# Designing a nanobody against an archaeal LysR family regulator

The target was a LysR family transcriptional regulator from Archaea.

Target sequence: MKLKPKFKLWLEMDGKPIIGEGKADLLMEIYETGSLSAAARNLNISYRHAHEMVSELNERCGMEIIATEVGGASGGGTRLTKKGRKLVESYLAMKDGLENWLESQTI

Starting nanobody, numbered sequentially along the chain: QVQLQESGGGLVQAGGSLRLSCAVSGIDSDFYSAYWYRQAPGKQRELVAIIFTNGIIMYADSAKGRFTISRDNTKNTVYLQMDNLKPEDTAVYYCNAFYLGRNYWGQGTQVTVSS

Predicted complex (target, then binder):
Amino acid sequence: MKLKPKFKLWLEMDGKPIIGEGKADLLMEIYETGSLSAAARNLNISYRHAHEMVSELNERCGMEIIATEVGGASGGGTRLTKKGRKLVESYLAMKDGLENWLESQTI
Amino acid sequence: QVQLQESGGGLVQAGGSLRLSCAVSGIDSDFYSAYWYRQAPGKQRELVAIIFTNGIIMYADSAKGRFTISRDNTKNTVYLQMDNLKPEDTAVYYCNAFYLGRNYWGQGTQVTVSS
Repeated sequence: MKLKPKFKLWLEMDGKPIIGEGKADLLMEIYETGSLSAAARNLNISYRHAHEMVSELNERCGMEIIATEVGGASGGGTRLTKKGRKLVESYLAMKDGLENWLESQTI
Repeated sequence: QVQLQESGGGLVQAGGSLRLSCAVSGIDSDFYSAYWYRQAPGKQRELVAIIFTNGIIMYADSAKGRFTISRDNTKNTVYLQMDNLKPEDTAVYYCNAFYLGRNYWGQGTQVTVSS
């Protein structure tokens, strides 16, 4: 019987959870689509739930991770701020690095 | 757009040292994590070392204690210092940058360690 170890990763600040897999997926969908509603649909969650995730993220970080783009009333968009891009990159990079490191280990 | 170029490989006697460099362009040094991998003839590519954007470093068992990964953010360059080299370290060494879910690879630099 061969078992492969797995892990779950989330990042914390001052003891508070900030970002795990769910929020990272949402941020990447926002990055790729430019739309919170499209991101929610792609992840099969309600718009209200996606909006709550964004609000919690901005609140816990104490800064704007996601912002509405200046545009037109008919087109309004959503984007990651520079800090939002760094946050999701930190999560994705740590997850990828730990996965590769774990595969390099003899268990 | 994104380009990685390794250099510093060559022929060295067992017990010797080499320093590999990886010049990165097209990504700001603040935004990518860097990896060194190696691939010996007839073998699968294997991880050597990781340096994250925040400075955390991880090593594969084969590299621990002998190799040191580092980076110079002002030159956007990643290094692998290899000490106490052994014939089994002979491989093509590849630099890799991980950025927003994508991996970018250099072409590799040959390291050959003679007995």

Every structure and effect described here was predicted by computation, and none was measured.

## CDR3 and the neighboring loops

The first design combined I56N in CDR2 with F98W in CDR3. Ile56 had grazed the target's Met94, while Phe98 lay against its Leu92, Ala93 and Asp96. Predicted affinity was far lower, and the starting sequence remained the parent sequence. No reliable pose emerged. Tryptophan may have been too bulky for a site so close to the target's helix, although neither substitution was tested alone.

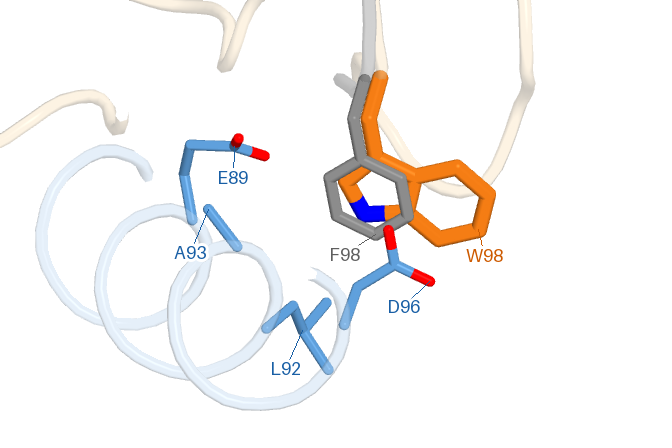
F98W laid onto the earlier pose near target Leu92, Ala93 and Asp96, with the old side chain gray, the new one orange and target residues blue. Here and below, any dashes link polar atoms that lie close in one sampled model; some don't hold up in repeat predictions, and the text doesn't count them.

L100M and N103H both altered CDR3. Leu100 had rested on the target's Tyr31 and Glu89, with a backbone hydrogen bond to the latter, and Asn103 had only brushed target Asp96. The pair was predicted to stabilize the complex and entered the parent sequence. Met100 kept the backbone bond and packed against target Met28, Tyr31 and Val88, while His103 hydrogen-bonded to Asp96. A flexible hydrophobic side chain and a better-placed polar partner could each have helped, outweighing binder Leu47's lost contact with target Trp101.

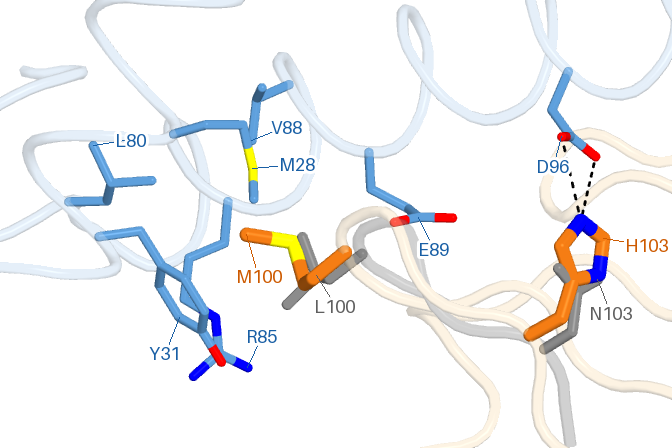
L100M and N103H with target Met28, Tyr31, Val88, Glu89 and Asp96.

In CDR1, D30P and S33D replaced an aspartate whose backbone hydrogen-bonded to target Lys86 and a serine at the edge of target Glu89 and Ala93. Computed binding went down sharply, and both were discarded. Pro30 had no lasting contact, Asp33 packed on Ala93, and binder Phe31 left target Lys82 and Arg85. Proline may have distorted the loop, or the new carboxylate may have been unwelcome near Glu89.

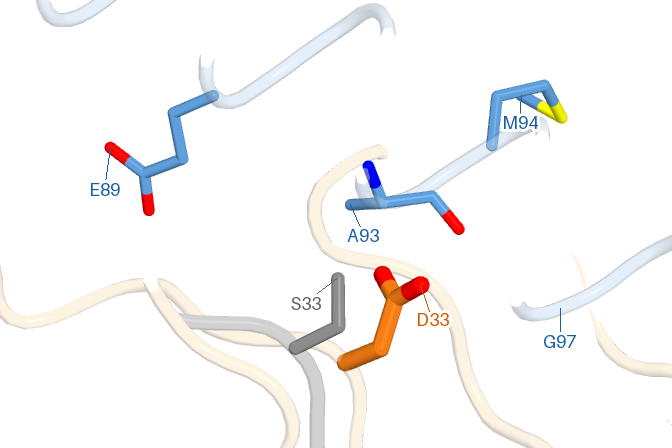
S33D beside target Glu89, Ala93, Met94 and Gly97.

G101L and H103P changed a CDR3 glycine that skimmed target Leu92 and the histidine bonded to target Asp96. They were predicted to destabilize the complex severely and were dropped. Leu101 gained packing on target Met28 and Leu92, but Pro103 lost the hydrogen bond. Replacing glycine and introducing proline both restrict a backbone, so the loop's shape may also have suffered.

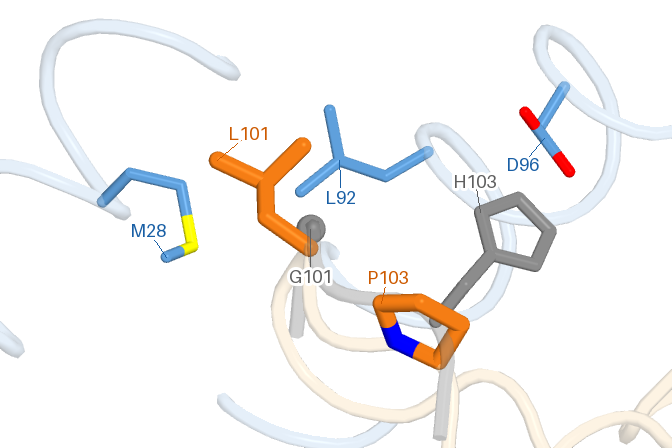
G101L and H103P near target Met28, Leu92 and Asp96.

## The face against the target's long helix

I50V and F52Y altered CDR2, where Ile50 sat on target Gly97 and Phe52 covered target Ala93, Met94 and Gly97. Predicted affinity was much lower, so the parent sequence stood. Val50 no longer reached the target, and Tyr52 kept only Ala93. Glycine leaves a shallow hollow on a helix, which valine may have been too short to fill, though tyrosine's added hydroxyl could also have been responsible.

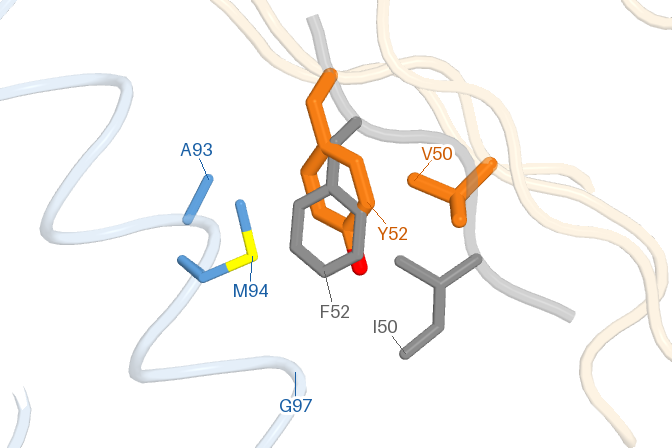
F52Y and I50V opposite target Ala93, Met94 and Gly97.

The next design carried Y35A and G101S. Binder Tyr35 had hydrogen-bonded to target Asp96 and the Gly97 backbone while packing on Gly97 and Asn100; binder Gly101 lay just within reach of target Leu92. Computed binding fell steeply, and neither was kept. Ala35 made no stable contact, and Ser101 only grazed target Met28 and Leu92. Losing tyrosine's ring and hydroxyl was the likelier cause, although the glycine may have mattered too.

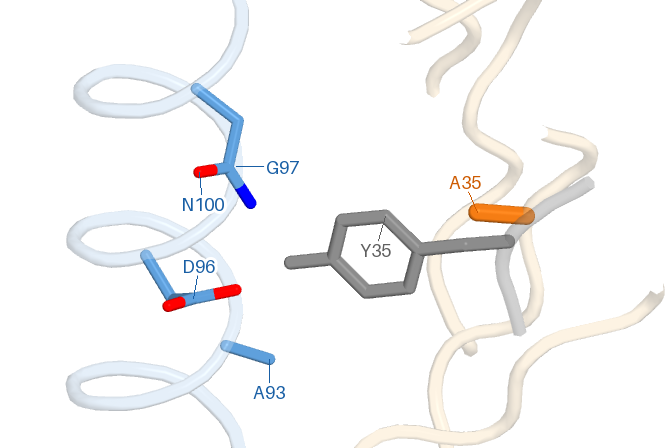
Y35A facing target Ala93, Asp96, Gly97 and Asn100.

F31Y and I56T replaced the CDR1 ring lying on target Lys82, Arg85 and Lys86 and the isoleucine beside target Met94. Predicted affinity was essentially unchanged, and the parent sequence was retained. The binder's new Tyr31 only brushed target Lys82 and Glu89, and Thr56 had no persistent partner. The lost packing apparently contributed little, perhaps because long, charged surface side chains make a mobile platform.

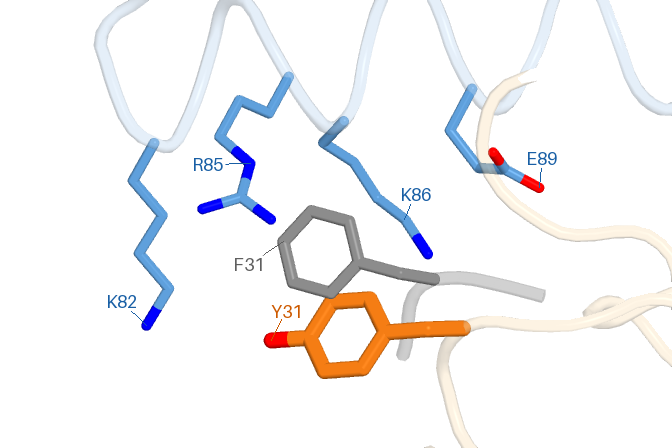
F31Y among target Lys82, Arg85, Lys86 and Glu89.

F52S, on its own, removed the binder's ring from target Ala93, Met94 and Gly97. Computed binding held about level, and the substitution was not adopted. Ser52 made no regular contact, but binder Met58 now packed on Gly97. That neighbor may have compensated, and the ring was evidently dispensable in the model despite its close packing.

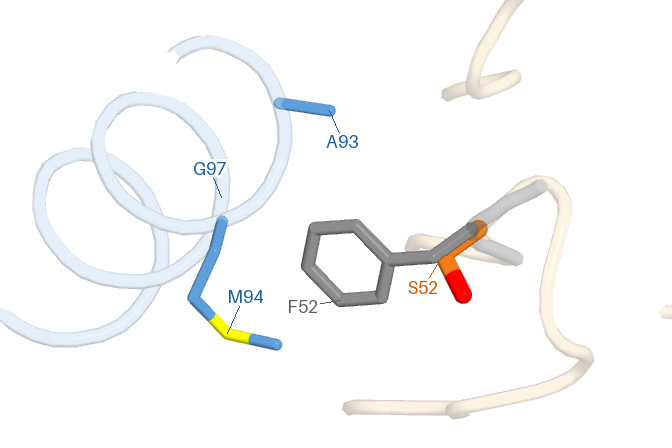
F52S opposite target Ala93, Met94 and Gly97.

S33T added a methyl group to the CDR1 serine that lightly touched target Glu89 and Ala93. It was predicted to stabilize the complex and joined the parent sequence. Thr33 touched the same residues just as lightly, so the contacts did not explain the gain. Its branched side chain may have steadied the local backbone.

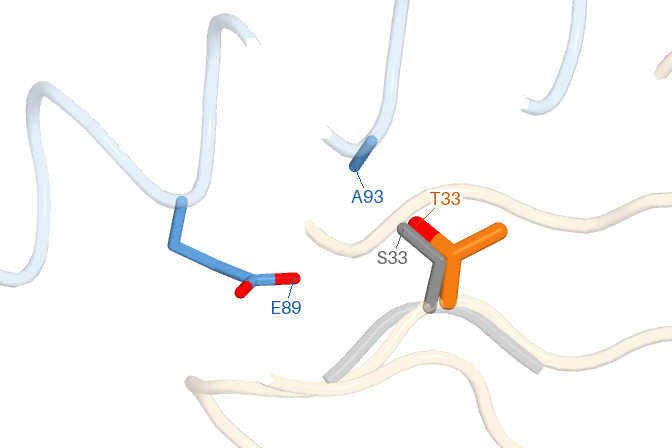
S33T beside target Glu89 and Ala93.

I56L and R102K were conservative substitutions of a CDR2 residue at the fringe of target Met94 and a CDR3 residue with no stable contact. Predicted affinity stayed about the same, and neither was carried forward. Leu56 packed more fully on Met94, while Lys102 remained unengaged. Both positions seemed peripheral.

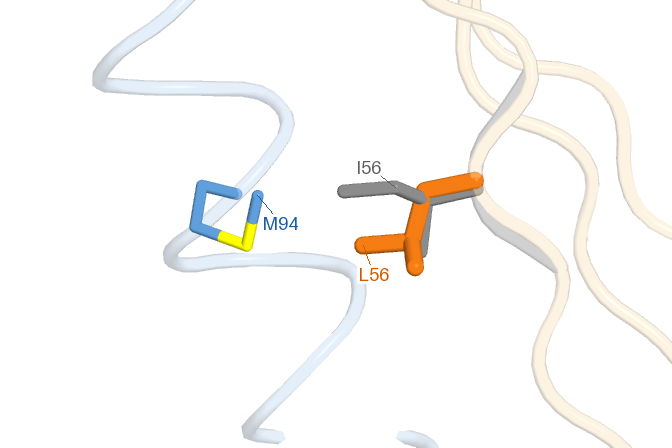
I56L next to target Met94.

F52K put a lysine in place of the binder ring covering target Ala93, Met94 and Gly97. This was predicted to destabilize the complex greatly, leaving the parent sequence in place. Lys52 scarcely reached Met94, and binder Tyr35 lost its hydrogen bonds and its packing on Gly97. New CDR3 contacts with target Tyr31 and Asp96 did not compensate. Since serine had been tolerated, the likely problem was a long, charged side chain on a nonpolar patch, disturbing the neighboring anchor.

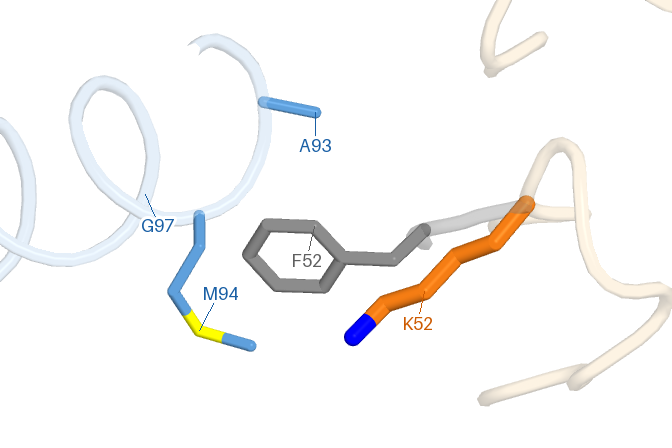
F52K facing target Ala93, Met94 and Gly97.

## The flanks and center of the interface

Another design paired F31Y with M58Y. Binder Phe31 had rested on target Lys82, Arg85 and Lys86, and Met58 on target Leu98 and Trp101. Computed binding dropped dramatically, and the pair was rejected. The nanobody could not be placed with confidence. Because F31Y had been tolerated alongside I56T, suspicion fell on M58Y, whose rigid ring may not have fitted where methionine could bend.

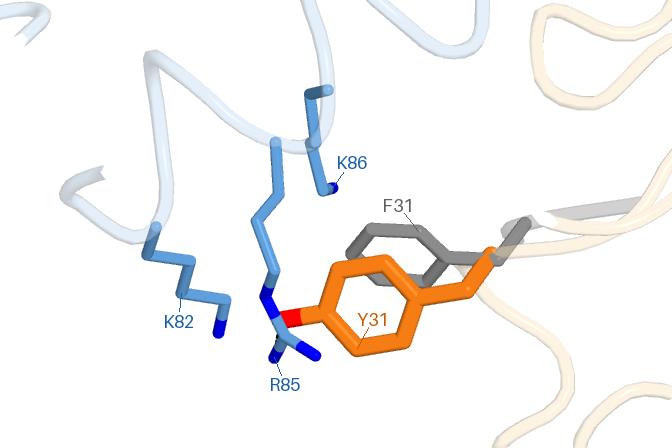
F31Y near target Lys82, Arg85 and Lys86.

I57A shortened a CDR2 residue that had no consistent contact with the target. Predicted affinity hardly moved, and the parent sequence kept its isoleucine. Ala57 likewise had no partner, suggesting that this side chain lay outside the interface.

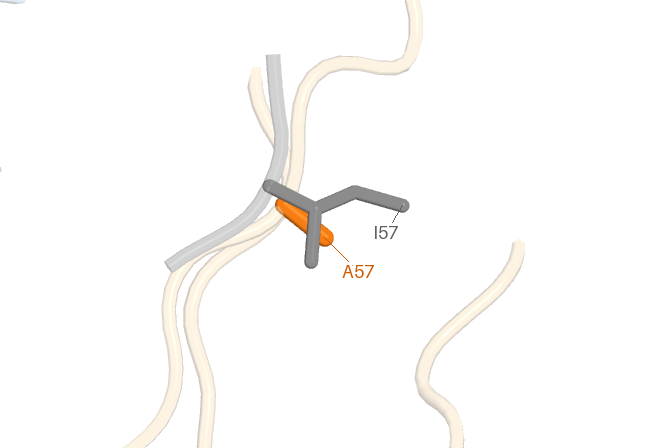
I57A, with no target residue close enough to be drawn.

M100F and H103N revisited CDR3. Met100 had packed on target Met28, Tyr31 and Val88 and bonded through its backbone to target Glu89, while His103 bonded to target Asp96. Computed binding went down, and both were set aside. Phe100 preserved those contacts and added packing on target Arg85 and Glu89, but Asn103 only skimmed Asp96. The lost hydrogen bond may have outweighed the extra packing, or the ring may have fitted less comfortably.

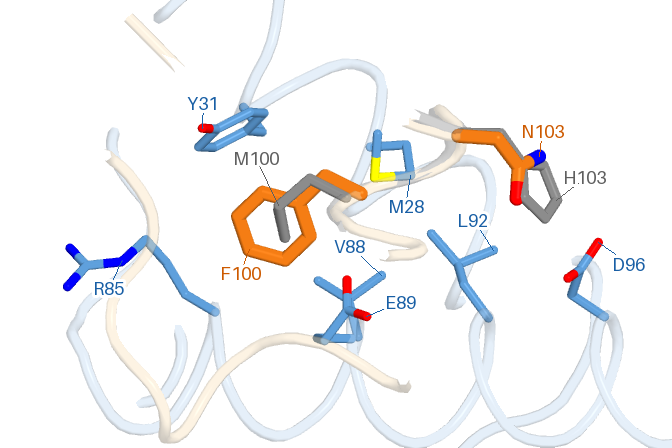
M100F and H103N with target Met28, Tyr31, Arg85, Val88, Glu89 and Asp96.

Y32D and F52V replaced a CDR1 tyrosine glancing off target Glu89 and the ring over target Ala93, Met94 and Gly97. Predicted affinity was far lower, so neither was retained. Asp32 formed a salt bridge with target Lys86, hydrogen-bonded to the target's Ser90 backbone and packed on Ala93, but also pressed against the negatively charged Glu89. Val52 lost contact, and binder Phe31 left its basic patch. Charge repulsion and a rearranged CDR1 were plausible causes, though valine's share could not be separated.

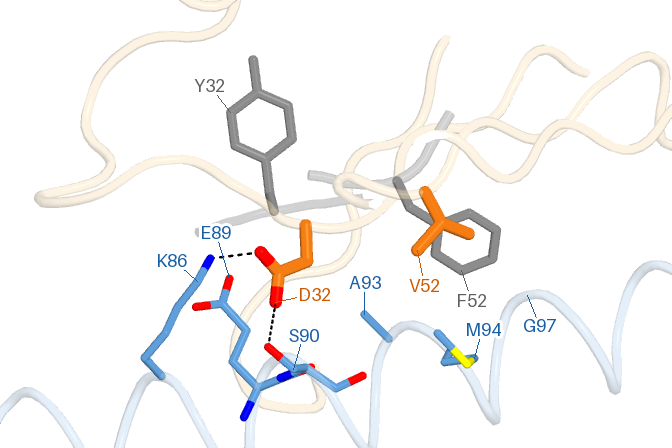
Y32D and F52V with target Lys86, Glu89, Ser90, Ala93, Met94 and Gly97.

Y35R alone exchanged the binder tyrosine that engaged target Asp96, Gly97 and Asn100. It was predicted to destabilize the complex heavily and was abandoned. No dependable pose was found. Although arginine could in principle pair with Asp96, this result and the earlier alanine design suggested that the site needed tyrosine's flat ring and precisely placed hydroxyl.

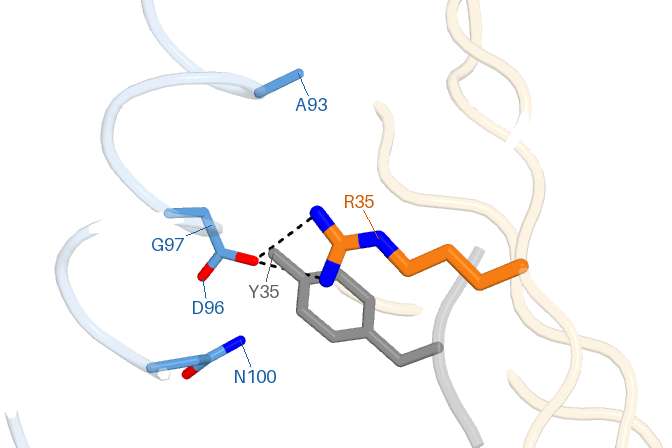
Y35R near target Ala93, Asp96, Gly97 and Asn100.

S29D in CDR1 and T53S in CDR2 changed residues that had no lasting target contacts. Computed binding went up, and both entered the parent sequence. Asp29 formed a salt bridge with target Arg85, while Ser53 stayed unengaged. Binder Phe31 also gained packing on target Glu89, as did Met100 on Arg85. The new charge pair was the likelier source of the gain, although it was not tested alone.

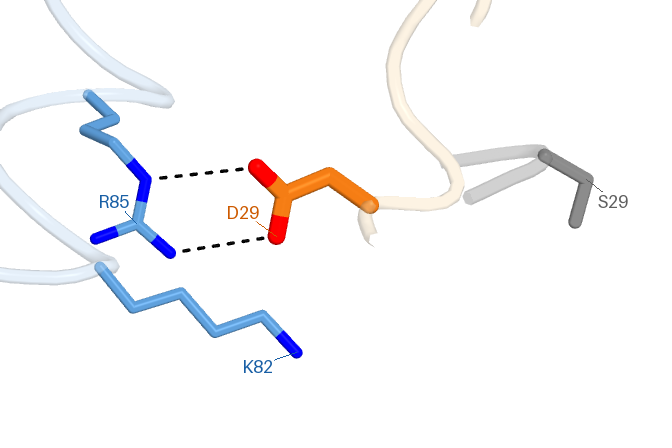
S29D near target Lys82 and Arg85, with the old binder laid onto the new pose.

## What this target wants from a binder

The best design carried S29D, S33T, T53S, L100M and N103H. Its interface was confidently modelled, and its predicted affinity was far higher than that of the starting nanobody.

Final sequence: QVQLQESGGGLVQAGGSLRLSCAVSGIDDDFYTAYWYRQAPGKQRELVAIIFSNGIIMYADSAKGRFTISRDNTKNTVYLQMDNLKPEDTAVYYCNAFYMGRHYWGQGTQVTVSS

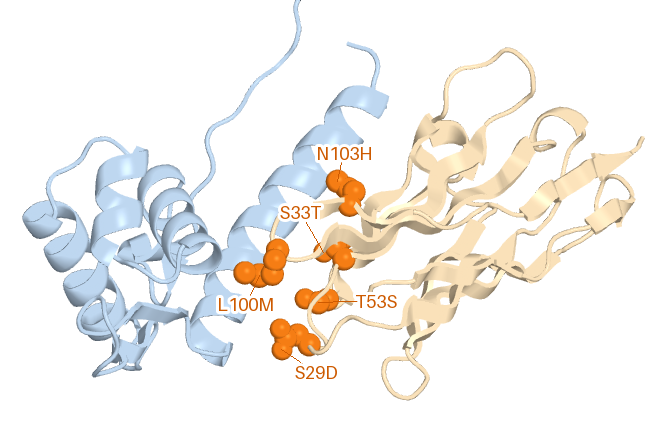
The whole final complex, with the target pale blue, the binder pale orange and side chains that differ from the start as orange spheres.

The predictions favored a binder lying along the target's helix from Lys82 to Ser104. At the center, they favored binder Tyr35 against target Asp96, Gly97 and Asn100, with His103 also hydrogen-bonding to Asp96. Hydrophobic side chains surrounded this anchor: binder Phe98 on target Leu92 and Ala93, Ile50 on Gly97, and a flexible Met58 on Leu98 and Trp101. Toward the other end, the preferred binder residues were methionine at 100 against target Tyr31 and Val88, a small neutral threonine at 33, and aspartate at 29 facing target Arg85. Binder position 52 accepted phenylalanine or serine, while 56, 57 and 102 showed some latitude.

The predictions argued most directly against replacing binder Tyr35 or putting lysine at 52. With less certainty, because the substitutions came in pairs, they disfavored acidic residues at 32 or 33 near target Glu89, bulkier rings at 58 or 98, proline at 30 or 103, and replacing Gly101. Added contacts often accompanied lower predicted affinity, so each was worth having only if the existing anchors stayed in place.